# Binder substitutions against a MarR family transcriptional regulator

The target is a bacterial MarR family transcriptional regulator.

Target sequence: MSIQLKRIYDSVSDDDGRRVLVDGMWPRGVKKADAALDDWYKSVAPSSELRRWFGHDRDRWEKFRESYRAELDDADNEALDALREIVAQEDEVTLLFAARDTECNHAVVLKDWLEDAA

Starting binder sequence: SRAEELARQIRIVLAMAKNASEEERDILIFILEELFMQLQDEPGFEEIWDELYAQASKYFGYYPQ

Modelled complex:
């Protein structure tokens, strides 16, 4: 099984497999009819407090990674459980996110966390 | 509708935040995020979302997508 990362604004591909949005807020400029989402698990996203503190500031990236992993480790929610099952069962899963910084965003952390839990 | 009620409240909070002190703005931003979280769960939110989010995004620490 494979986990890929893609901005929700990039083209839909047959190679995407199961398409899962992992942002806490709906992305601007996207219609649900056009998004081809299989799932939206908004409660797997970082807490609002952590997200606002991070503010996509790369100087805060390493601490953000640690803090979000701690939130995921401590989480007891059905969405995260469902996401782990999907990753275990599907050949290809694409985690969709809106952030412009494709290297330093929460979906990168979530992917690594899911791969470690496998 | 509930979506329209939430949108009205969001517009009020945005107007308050524009004129608020730095300390007051932090409180208003917290309220604003809670309203957006509720709005996205409501039928019909998509029609009003982009406009409101464009106005609010500077407070959330994101640039427009």

All structures and binding outcomes here are computed predictions, not measurements.

## Q65L

The first candidate carries the binder substitution Q65L, which is predicted to be neutral. In this terminal loop, glutamine lies against target Y9 and A98, whereas leucine only grazes A98, suggesting that those contacts contribute little. The starting binder remains the working design.

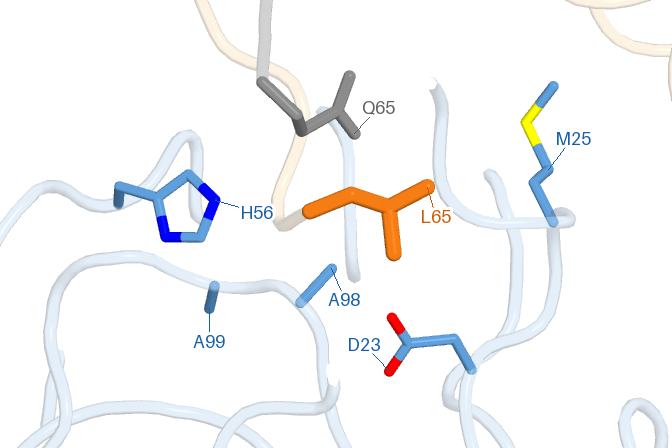
Q65L near target M25, H56 and A98, with the old binder overlaid on the new pose, the old side chain gray, the new one orange and target residues blue. Here and below, any dashes link polar atoms that lie close in one sampled model; a bond that most other predictions lack is treated as absent in the text.

## E46Q and D50M

With E46Q and D50M together in helix 3, computed binding goes down. Binder E46 rests against target K32, while binder D50 contacts target R28 and hydrogen-bonds to the G29 backbone. Removing two acids beside basic residues may be unfavorable, but the candidate cannot be placed reliably, and neither substitution can be blamed alone.

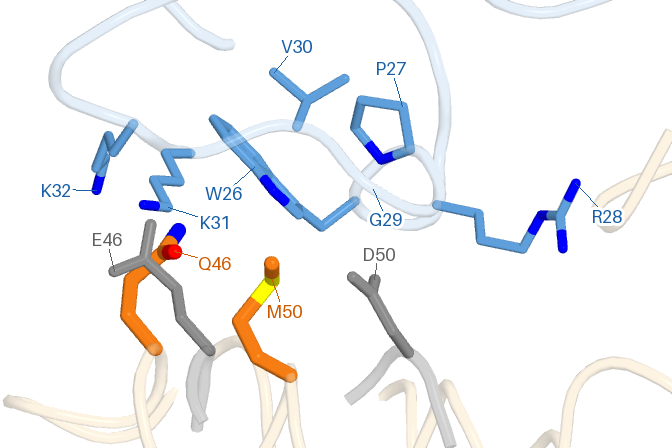
E46Q and D50M beside the target segment from W26 to K32.

## F60I

The loop substitution F60I is predicted to be tolerated. Isoleucine gives up phenylalanine's contact with target M25 but keeps the backbone hydrogen bond to target R51. Binder E33 also loses its hydrogen bond to target S48 without evident cost. The working design is unchanged.

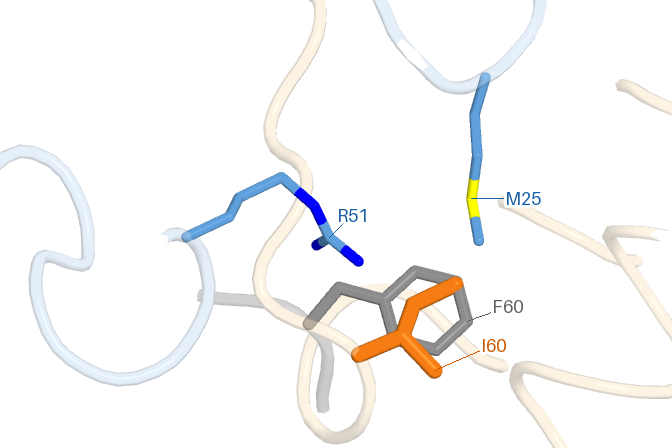
F60I with target M25 and R51.

## F36L

Computed binding holds steady with F36L in helix 2. Both side chains only brush target M25, and a new contact between binder Y53 and that methionine brings no clear gain. F36 stays.

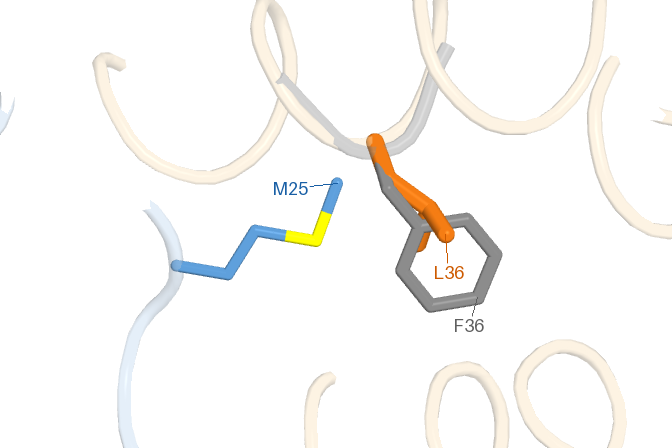
F36L beside target M25.

## G61K

The modelled interaction gets stronger with G61K, and this candidate becomes the working design. Glycine skims target G55 and H56, and lysine skims only H56, so direct contact does not explain the gain. Elsewhere, binder Y62 settles against target R52 and G55, and binder M37 reaches target G24, while binder E33 and Q65 lose some packing. Replacing a flexible glycine may favor a different loop conformation.

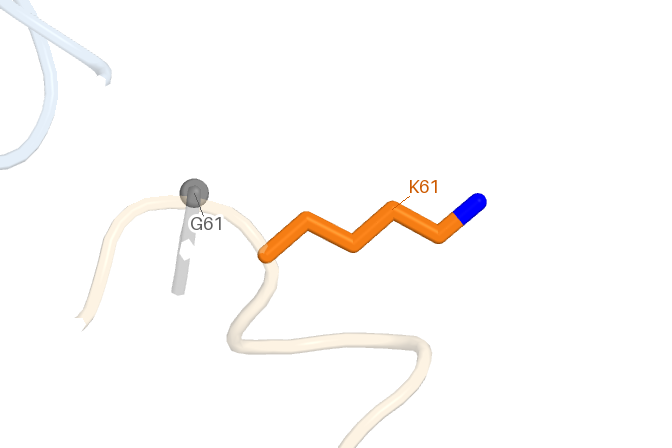
G61K, with no target residue near enough to be drawn.

## F60V

The F60V candidate is expected to be a weaker binder and is set aside. Phenylalanine lies against target M25, whereas valine finds no lasting contact. Hydrogen bonds from binder Y62 and Y63 to target H56 and R51, respectively, also disappear. Because isoleucine loses the M25 contact harmlessly, the cost may reflect valine's smaller size or a loop made more sensitive by G61K.

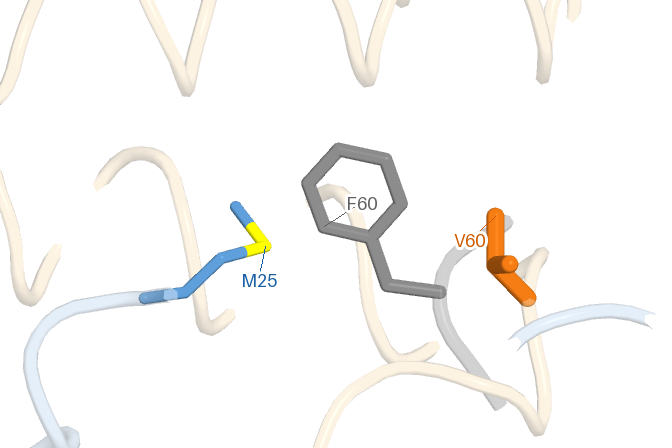
F60V beside target M25.

## I29F and Y53R

Combining I29F and Y53R is predicted to be advantageous, and both enter the working design. In helix 2, I29 has no stable target partner, but F29 lies against target R52, and neighboring binder F30 now meets target S48 and E49. In helix 3, R53 keeps tyrosine's contact with target M25 and adds target R28. Aromatic rings and arginine groups can both stack against arginine, which may help, although the two contributions are not separated here.

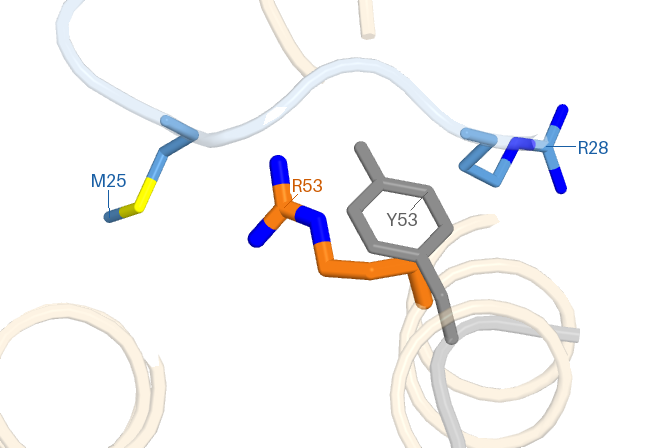
Y53R with target M25 and R28.

## R53H

R53H is predicted to be deleterious, so arginine stays. Histidine still contacts target R28 but no longer reaches target M25. The longer arginine probably spans the two more effectively, and a new backbone hydrogen bond from binder Q65 to target R100 does not compensate.

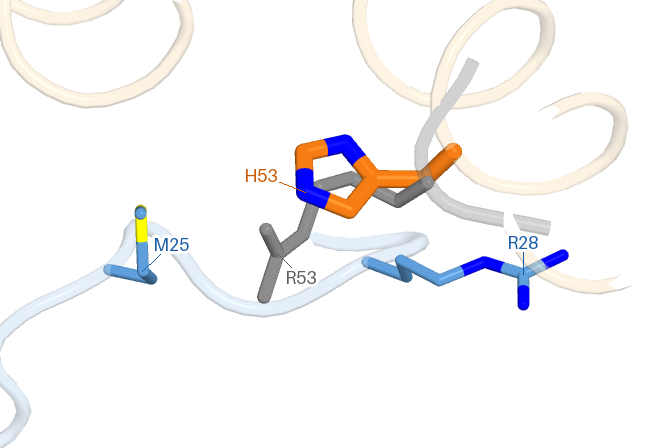
R53H with target M25 and R28.

## W49L

Computed binding goes down sharply with W49L in helix 3. Tryptophan sits against target M25 and W26 and hydrogen-bonds to the W26 backbone. Leucine, with neither the broad ring nor its NH donor, scarcely reaches W26. Binder R53 picks up a bond to that backbone, but leaves M25 and brings its positive charge near target R28. Tryptophan's combination of packing and hydrogen bonding appears hard to replace, and it is retained.

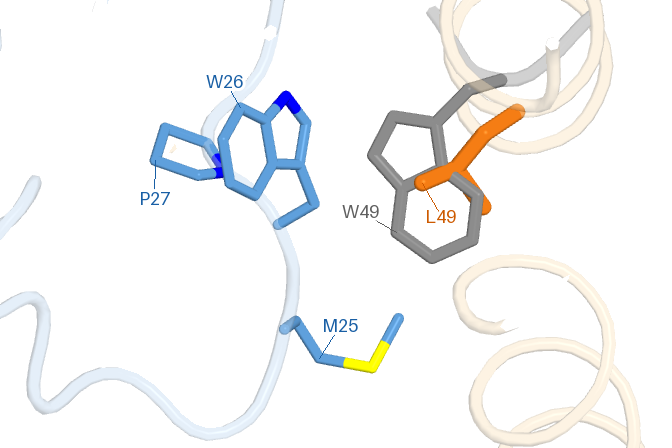
W49L beside target M25, W26 and P27.

## A54L

A54L in helix 3 is predicted to be neutral and is not carried forward. Leucine turns alanine's glancing contact with target R28 into fuller packing, but extra nonpolar bulk here seems to add little.

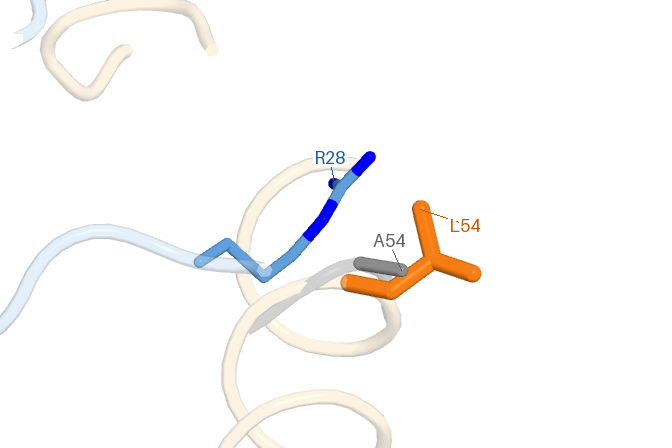
A54L next to target R28.

## F36V

With F36V, the modelled interaction gets much weaker, and phenylalanine is kept. Both residues contact target M25, so that contact alone does not explain the drop. Binder M37 shifts from target M25 to K42, and binder F45 from target K32 to W40. Given the earlier tolerance of leucine, the short, beta-branched valine may suit helix 2 poorly and alter how the helices sit.

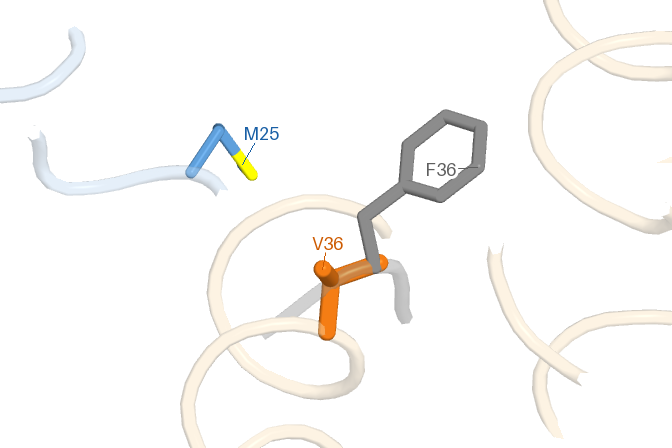
F36V beside target M25.

## Y62D

The loop substitution Y62D is predicted to be tolerated, leaving the working design as it is. Tyrosine's backbone hydrogen bond to target H56 gives way to aspartate's salt bridge with target R52. Any benefit may be offset as binder P64 loses contact with target H56 and binder Q65 with target M25.

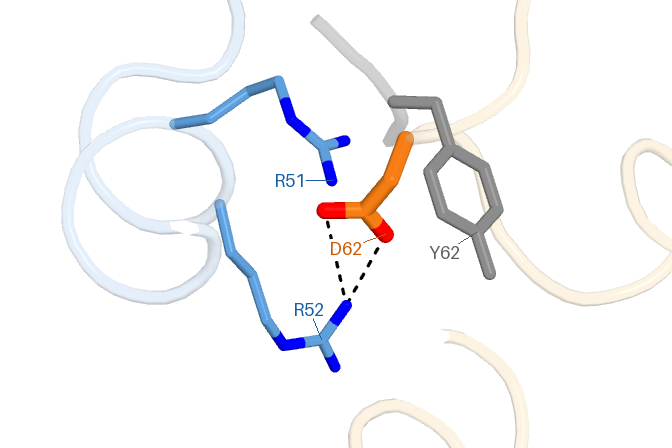
Y62D with target R51 and R52.

## Y62A

Computed binding goes up with Y62A, which joins the working design. The backbone hydrogen bond to target H56 is lost, and alanine only lightly touches target R51, R52, G55 and H56. The contacts do not account for the improvement, though a small, uncharged residue may let the loop settle more easily.

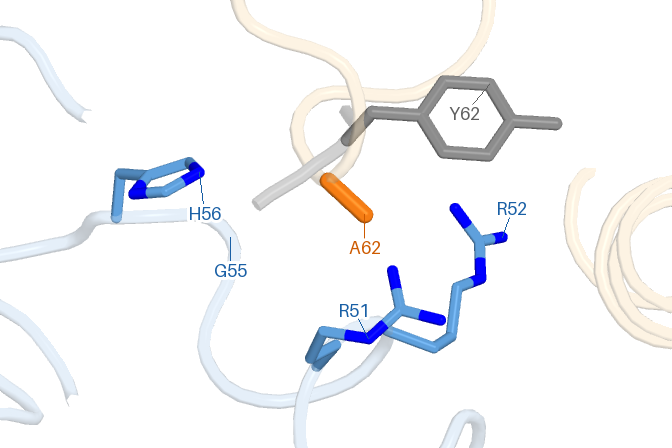
Y62A near target R51, R52, G55 and H56.

## D50L

D50L is predicted to be severely damaging and is dropped. Leucine preserves the packing against target R28 but cannot make aspartate's hydrogen bond to the target G29 backbone. That bond, perhaps together with a negative charge near R28, seems to be what this helix 3 position supplies, consistent with the earlier candidate containing D50M.

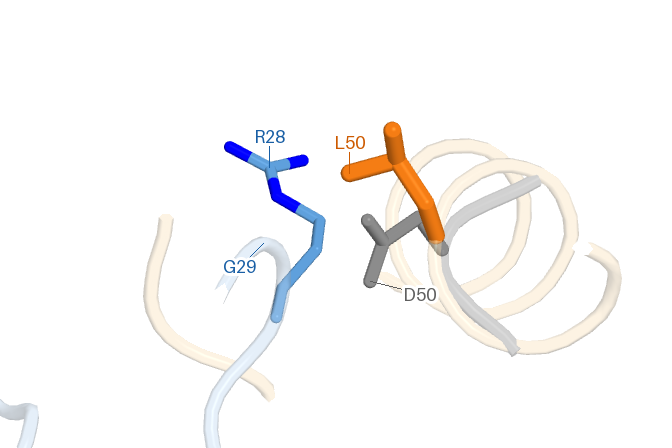
D50L beside target R28 and G29.

## F29Y and R53Y

The candidate pairing F29Y with R53Y is expected to be a far weaker binder, and neither substitution is kept. Binder Y29 maintains contact with target S48 and R52 and adds a hydrogen bond to the S48 backbone. Binder Y53 holds target R28 but loses target M25. This resembles R53H, although a cost from the new hydroxyl at position 29 cannot be excluded.

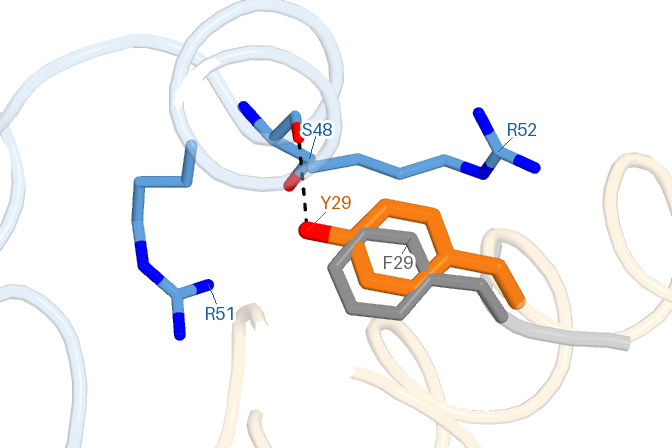
F29Y with target S48, R51 and R52.

## A54V and Q65R

The modelled interaction is essentially unchanged by A54V with Q65R, so the working design stands. Valine rests against target R28 just as alanine now does. Binder position 65 hydrogen-bonds to R28 through its backbone in both designs, which may explain why its side chain matters little.

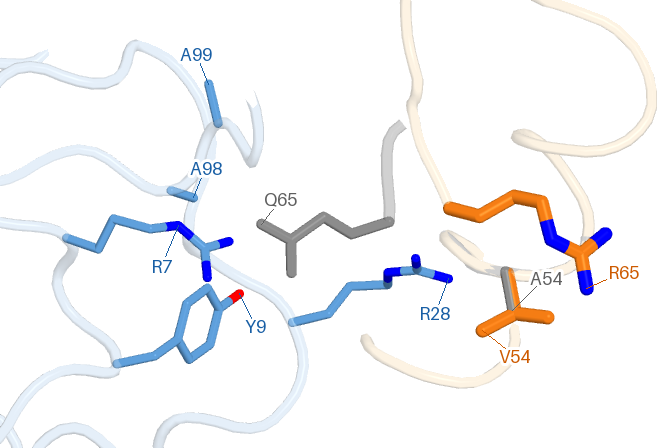
A54V and Q65R with target R7, Y9, R28, A98 and A99.

## I29F, Y53R, G61K and Y62A combined

The best design of the series carries these four substitutions and is expected to be a much stronger binder than the starting sequence, with a confidently predicted interface.

Final binder sequence: SRAEELARQIRIVLAMAKNASEEERDILFFILEELFMQLQDEPGFEEIWDELRAQASKYFKAYPQ

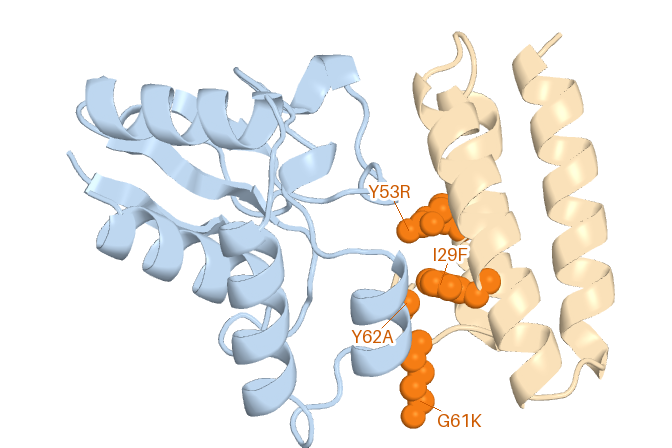
The whole final complex, with the target pale blue, the binder pale orange and side chains that differ from the start as orange spheres.

The predictions favor a binder that covers target M25 and W26 with nonpolar surface while hydrogen-bonding to the backbone of their loop. This calls for tryptophan at binder position 49, aspartate at 50 and phenylalanine, or possibly leucine, at 36. Arginine at 53 is favored for reaching target M25 and R28, accompanied by phenylalanine at 29 against target R52.

Other modelled contacts are untested by substitution. Binder M37 covers target M25, and binder Q40 bonds to the target G24 and W26 backbones. Binder acids meet the target's basic residues: E22 and D26 pair with R52, E33 with R51, and D41 with K42.

In the binder's terminal loop, the predictions favor lysine at 61 and alanine at 62, while position 65, like helical position 54, tolerates the changes tried. They disfavor valine at 36 or 60, leucine at 49 or 50, histidine at 53, and tyrosines at 29 and 53 together.